# Reading a minibinder interface on the NLRP3 pyrin domain

The surface this binder covers is built mostly from helices and the loops beside them, with aromatic and small nonpolar side chains set among charged ones. It belongs to the pyrin domain of bovine NACHT, LRR and PYD domains-containing protein 3 (NLRP3).

The target sequence: MRMVSVRCKLARYLEDLEDIDFKKFKMHLEDYPSQKGCTSIPRGQTEKADHVDLATLMIDFNGEEKAWAMAKWIFAAINRRDLYEKAKREEPE

The starting minibinder, 85 residues long: SRATERALAGALDVLRRHGQDDLADDLERLRALIRAGRVTNRQVTQVGYAVIVVLDELARTSPEGAEIERVQDAFAEMLFNLFNQ

The predicted pose of the binder on its target:
């Protein structure tokens, strides 16, 4: 069985974003609430992050399940419904 | 719009029935701003994502999970239409 980490999958999704959409993704991530079960990532870290760095940060701060859910919703919010639907189908249990 | 009002009402109902009164109060304030045409993107994002997170948790833990998922789907659609105007 091929073992593809959630981090690698998430990074591949993020790499599909052009620079404009990646910037929007970071903006939405910054506004994502740091309430119950979600930990905000400092702007100084997200601002500098490339696609792999950002996937790693999201998982480090919130765990794989929450990081995936956050990305899924942000894809829809930035009008990348193709990525939202794909992420929804591939969401870990 | 009618779809917007239904989505908000559904989310408010689920939040109140599950003891999420502080967030429901925030969502009611957001609804008032939407009705007045005075809502900002930041207000939509912060309250909207908080509601999505809580509804997702409730859908996973409640015996009413399927209903809550439908409420969450409608709310999310309303939210993302606001972002894409």
């Amino acid at each position: 069985m091929r073992m593809v980490s959630v981090r690698c999958k998430l990074a591949r999704y993020l790499e599909d974003l052009e620079d404009i959409d990646f910037k929007k993704f970071k903006m939405h991530l910054e506004d994502y609430p740091s309430q119950k079960g979600c930990t905000s990532i400092p702007r100084g870290q997200t601002e500098k992050a490339d696609h792999v760095d950002l996937a790693t940060l999201m998982i480090d701060f919130n765990g794989e399940e929450k990081a995936w859910a956050m990305a899924k919703w942000i894809f829809a919010a930035i009008n990348r419904r193709d990525l939202y639907e794909k992420a929804k189908r591939e969401e870990p249990e | 719009s009618r779809a917007t009002e239904r989505a908000l009402a559904g989310a408010l109902d689920v939040l109140r029935r599950h003891g999420q009164d502080d967030l429901a109060d925030d969502l009611e304030r957001l609804r008032a701003l939407i009705r007045a045409g005075r809502v900002t993107n930041r207000q939509v994002t912060q309250v909207g994502y908080a509601v999505i997170v809580v509804l997702d948790e409730l859908a996973r833990t409640s015996p009413e999970g399927a209903e809550i998922e439908r409420v969450q789907d409608a709310f999310a659609e309303m939210l993302f239409n606001l972002f894409n105007q």

All structures and binding effects described here are inferred by computation, not observed in experiments. Each design is made from, and compared with, the best one so far, called the template. The starting binder is the first template, and it meets the target mainly through its helices 3 and 4.

## 1. L79N

Binder L79, on helix 4, has no consistent contact with the target. Replacing it with asparagine is predicted to be deleterious. The design has no reliable bound arrangement, so contacts cannot explain the loss, though a polar side chain may weaken the binder's own packing.

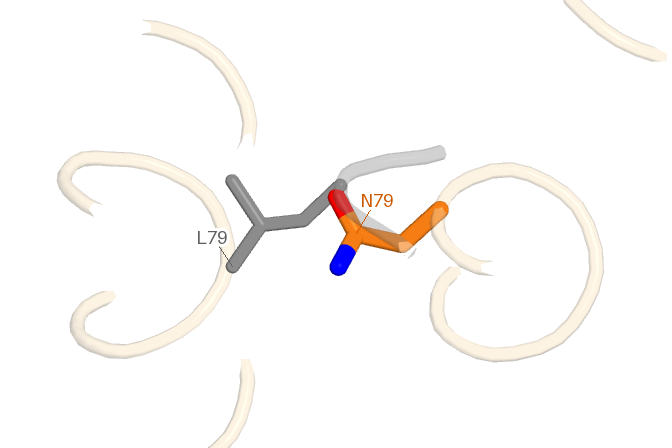
L79N, with the old side chain gray and the new one orange; target residues, blue in close-ups, are too distant to appear. Each close-up shows one of several predicted models, with close polar atoms joined by dashes; a bond that most other predictions lack is treated as absent in the text.

## 2. I52F and F83L

I52 on binder helix 3 rests against target W73, while F83 on helix 4 touches target H28 and A77. With the first enlarged and the second trimmed, predicted binding is about the same, and the template stays.

The binder shifts. F52 reaches target K72, W73 and Y84, L83 keeps only target A77, and binder D56 gains a salt bridge to target K72. Binder Q72, A76 and F80 all leave W73, so gains and losses may cancel.

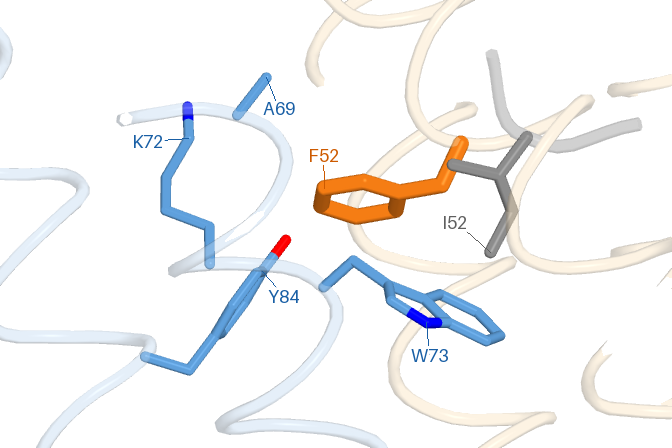
I52F with target A69, K72, W73 and Y84.

## 3. I52R

Arginine replaces the binder isoleucine that lies against target W73. The design is a poorer predicted binder, with no dependable placement on the target. A long, charged chain is probably a poor stand-in for compact nonpolar packing here.

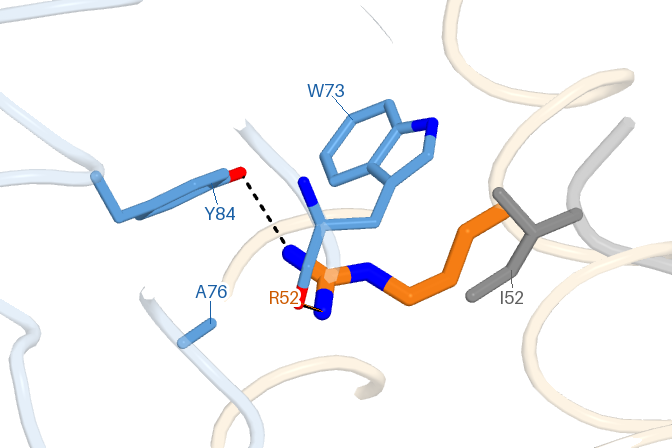
I52R beside target W73, A76 and Y84.

## 4. I52M

The same neighbor of target W73 now becomes methionine. This is a predicted loss, and the bound arrangement is uncertain. Methionine is nonpolar but flexible, which suggests that shape and rigidity matter at this position as well as hydrophobicity.

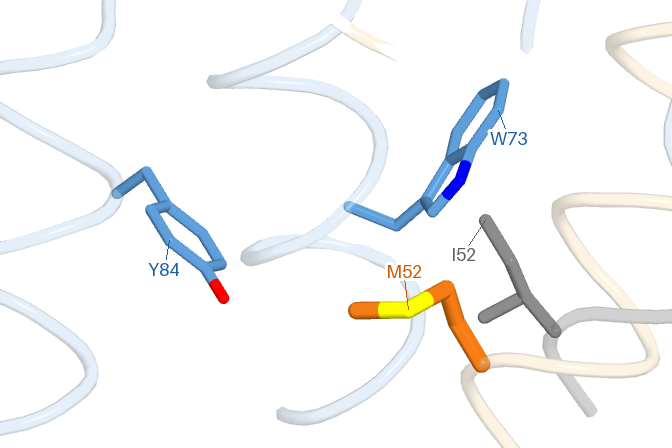
I52M near target W73 and Y84.

## 5. A76T

Binder A76, on helix 4, also touches target W73. With threonine in its place, predicted binding is weaker, and no well-defined complex emerges. The branched, polar side chain may fit badly, and it generally suits a helix less well than alanine.

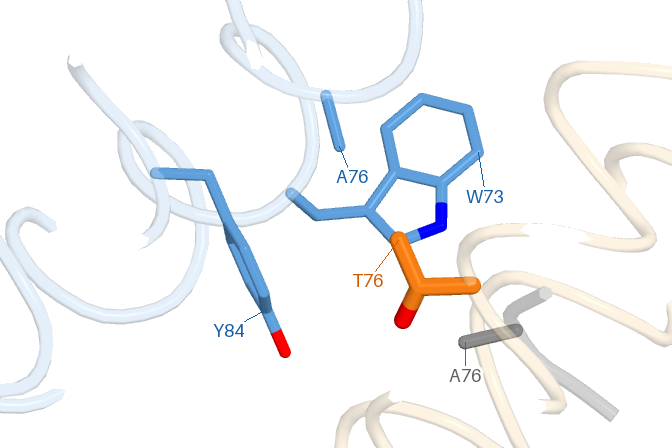
Binder A76T with the target's W73, A76 and Y84.

## 6. R42L

R42, on binder helix 3, only grazes target D31. Substituting leucine is predicted to be deleterious and leaves the binder's placement unresolved. So light a contact explains little, although the positive charge may attract the aspartate from a distance.

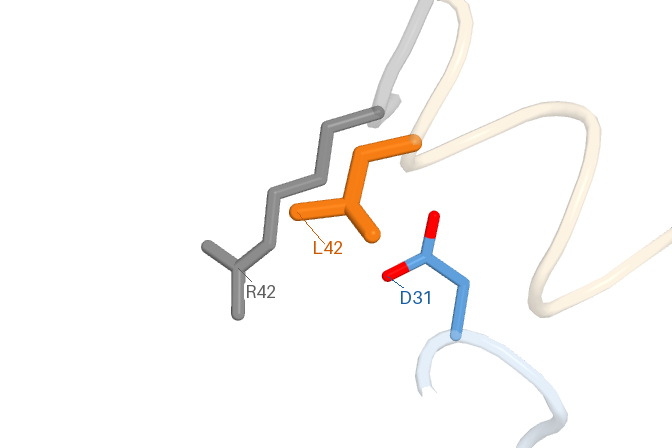
R42L and target D31.

## 7. A76F

This design swaps the methyl group of binder A76, next to target W73, for a phenylalanine side chain. The result is a predicted loss, without a trustworthy bound structure. Threonine and phenylalanine are both larger than alanine, so space may be limited here in the starting template.

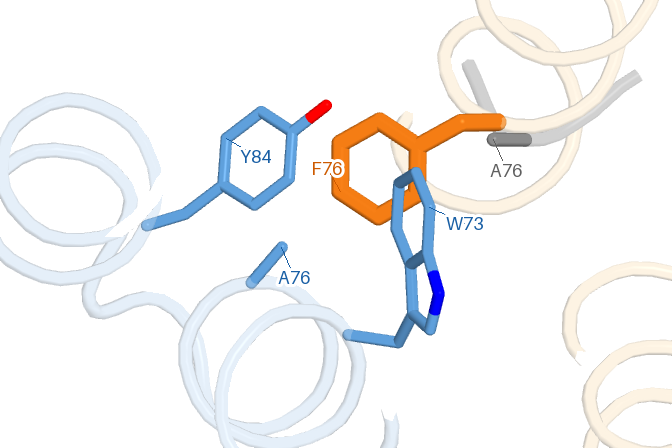
Binder A76F alongside target W73, A76 and Y84.

## 8. Y49M and I52F

Both substitutions lie on binder helix 3. Y49 hydrogen-bonds to target H28 and leans on target Y32 and P33, while I52 touches target W73. Together they bring a large predicted gain, and this design becomes the template.

The binder settles into a shifted position. M49 nestles among target H28, Y32, M70, W73 and I74, and F52 lies against target A69, K72, W73 and Y84. Binder T45 takes over hydrogen bonding to H28, and binder D26 forms a salt bridge with target K36, while binder Q72 and A76 let go of W73.

Flexible methionine plausibly enters a largely nonpolar hollow that tyrosine cannot, while phenylalanine covers the aromatic surface next door. I52F is also part of the neutral design 2, but neither substitution is tested alone, so the credit belongs to the pair.

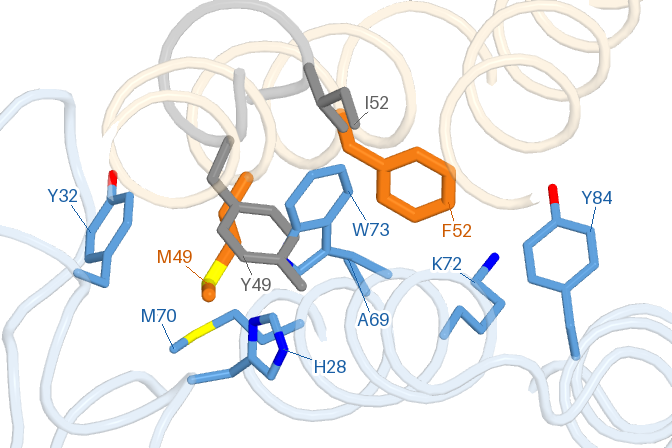
Y49M and I52F among target H28, Y32, A69, M70, K72, W73 and Y84.

## 9. F80G

In the new template, F80 on binder helix 4 lies across target A76, N79, R81 and Y84. Removing its side chain is predicted to be neutral, and the template is unchanged.

G80 merely brushes target A76. Binder V53 loses contact with target A69 and M70, and binder E77 loses its salt bridge to target R81. The contacts do not explain why this costs so little; perhaps the ring contributes less than its reach suggests.

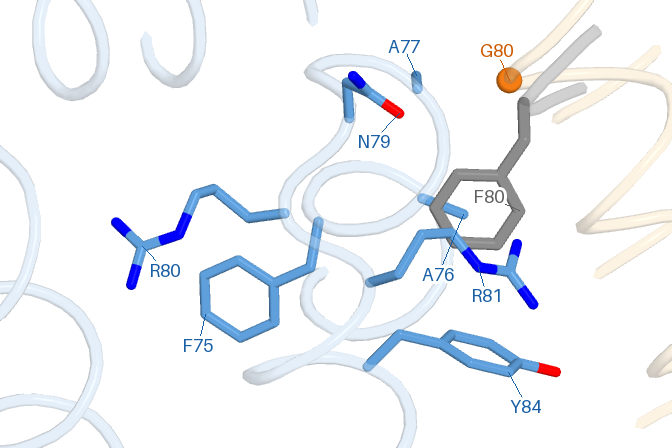
F80G with target residues including A76, N79, R81 and Y84.

## 10. R42K and F80A

Binder R42, in marginal contact with target D31, becomes lysine, and binder F80, on the patch around target R81, becomes alanine. Predicted binding is essentially unchanged, so neither is kept.

K42 has no lasting partner, and A80 hardly reaches target A76. Binder E69 gains a salt bridge to target K88, while binder N84 loses a hydrogen bond to target N79. These changes may offset each other, and the ring again appears dispensable.

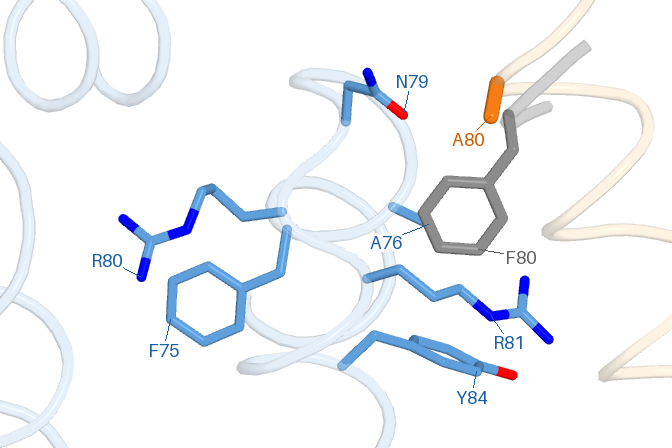
F80A facing target A76, N79, R81 and Y84.

## 11. F80Y

Tyrosine adds a hydroxyl to the binder ring that covers target A76, N79, R81 and Y84. It makes a poorer predicted binder.

Y80 touches and hydrogen-bonds to target N79 but leaves the rest of the patch. The hydrogen bonds from binder T45 to target H28 and from binder N84 to target N79 disappear. Since removing the ring is tolerated, the likely problem is that accommodating the hydroxyl disturbs the interface elsewhere.

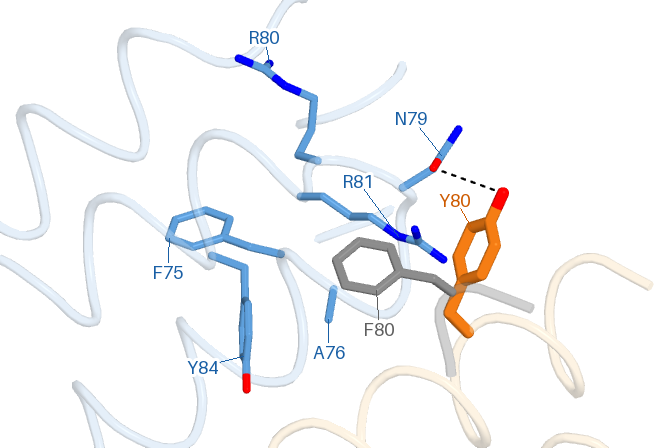
F80Y next to target A76, N79, R81 and Y84.

## 12. L79N

In the current template, binder L79 rests on target W73. Changing it to asparagine is predicted to be beneficial, and the substitution is carried forward.

Binder N79 hydrogen-bonds to the backbone of W73 and fits against target W73, A76 and A77. The same substitution is a predicted loss in design 1. The difference probably comes from the binder's shift, which brings this position against the target, where a more compact side chain fits and an amide can find a partner.

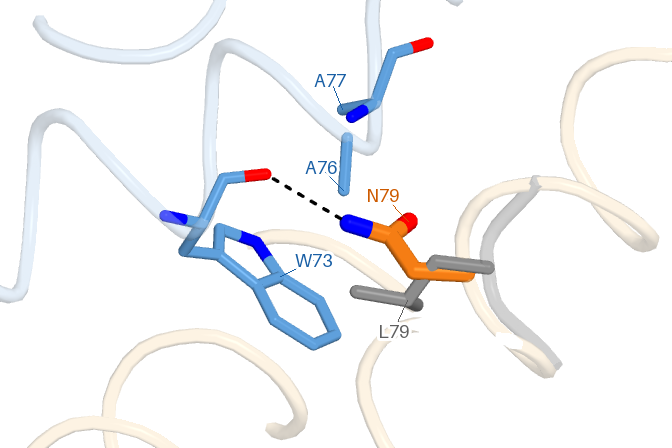
Binder L79N with target W73, A76 and A77.

## 13. N79A

Alanine now replaces binder N79, removing the amide that bonds to the backbone of target W73. Predicted binding is stronger, and this design becomes the template.

A79 touches only W73, so added contacts cannot account for the gain. Alanine favors helices and carries no polar side chain that must shed water on binding. Its small size may also let helix 4 sit comfortably, consistent with the predicted order in this arrangement: alanine, then asparagine, then leucine.

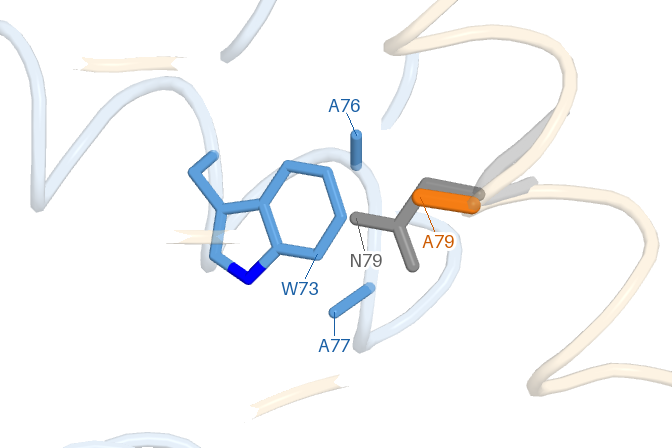
Binder N79A beside target W73, A76 and A77.

## 14. D22K and F83L

D22, on binder helix 2, forms a salt bridge with target K36, and binder F83 touches target H28 and A77. Reversing the charge and shrinking the aromatic side chain to leucine gives a predicted loss.

K22 finds no stable partner, and L83 retains only A77. Binder V44 leaves target W73, while binder T45 and Q46 lose their hydrogen bonds to target H28 and Q35. Repulsion between the lysines is a plausible cause, but the two substitutions cannot be separated here.

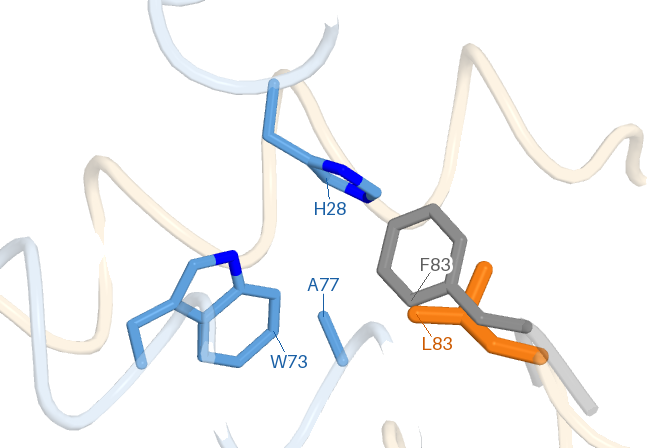
F83L with target H28, W73 and A77.

## 15. R42K and V53I

On helix 3 of this template, R42 makes a salt bridge to target D31, and V53 sits against target C38, K66, A69 and M70. The two conservative substitutions are predicted to be neutral together and are not kept.

K42 touches D31 without the salt bridge, I53 keeps C38 and M70, and binder D26 pairs with target K36. Preserving positive charge at one site and nonpolar bulk at the other may be enough.

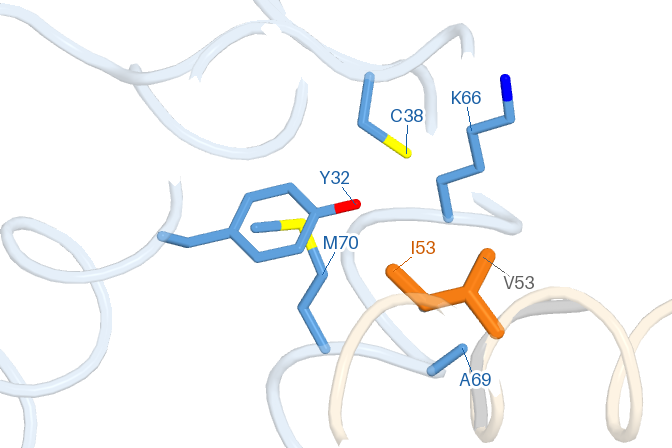
V53I amid target Y32, C38, K66, A69 and M70.

## 16. F80A

Binder F80, still spanning target A76, N79, R81 and Y84, becomes alanine with no accompanying substitution. There is no clear predicted gain or loss, and the template stands.

A80 skims target A76 and A77. The salt bridge from binder E77 to target R81 goes, while binder D26 and E69 pair with target K36 and K88, respectively. These may compensate, or the ring may simply add little.

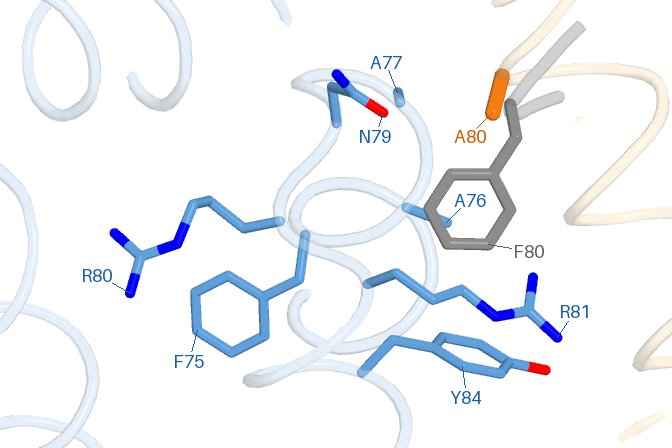
F80A near target A76, A77, N79, R81 and Y84.

## What this target wants from a binder

The best design overall is design 13, a far better predicted binder than the start, with a confidently modelled interface. It carries Y49M, I52F and L79A.

Its sequence: SRATERALAGALDVLRRHGQDDLADDLERLRALIRAGRVTNRQVTQVGMAVFVVLDELARTSPEGAEIERVQDAFAEMAFNLFNQ

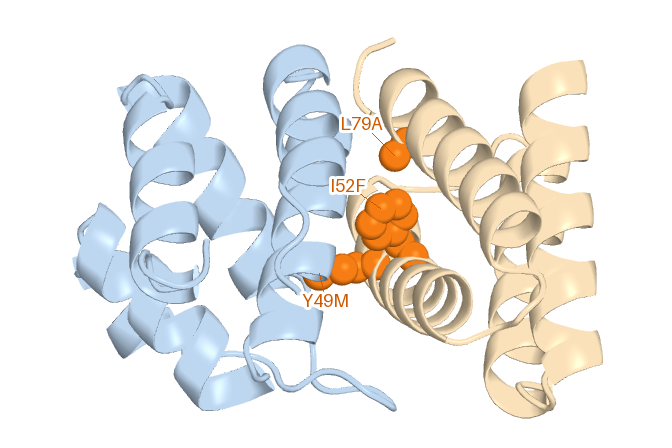
The final complex, with the target pale blue, the binder pale orange and the side chains that differ from the start as orange spheres.

The predictions favor a nonpolar core around target W73. On binder helix 3, that means flexible methionine at 49, reaching target Y32, M70 and I74, together with phenylalanine at 52, extending toward target Y84. With that pair in place, position 79 on helix 4 does best as a small, helix-friendly alanine.

Around the core, the favored design matches charges: binder D22, R42, D56, R60, D73 and E77 pair with target K36, D31, K72, E65, K88 and R81, respectively, though most of these pairs are not tested individually. Binder T45 and F83 both engage target H28. Binder position 80 tolerates glycine or alanine, and lysine at 42 is accepted together with isoleucine at 53.

The predictions disfavor tyrosine at binder position 80 and the combination of D22K with F83L. In the starting arrangement, they also disfavor arginine or methionine at 52, threonine or phenylalanine at 76, leucine at 42 and asparagine at 79. As that last position shows, such preferences can change once the binder sits differently on the target.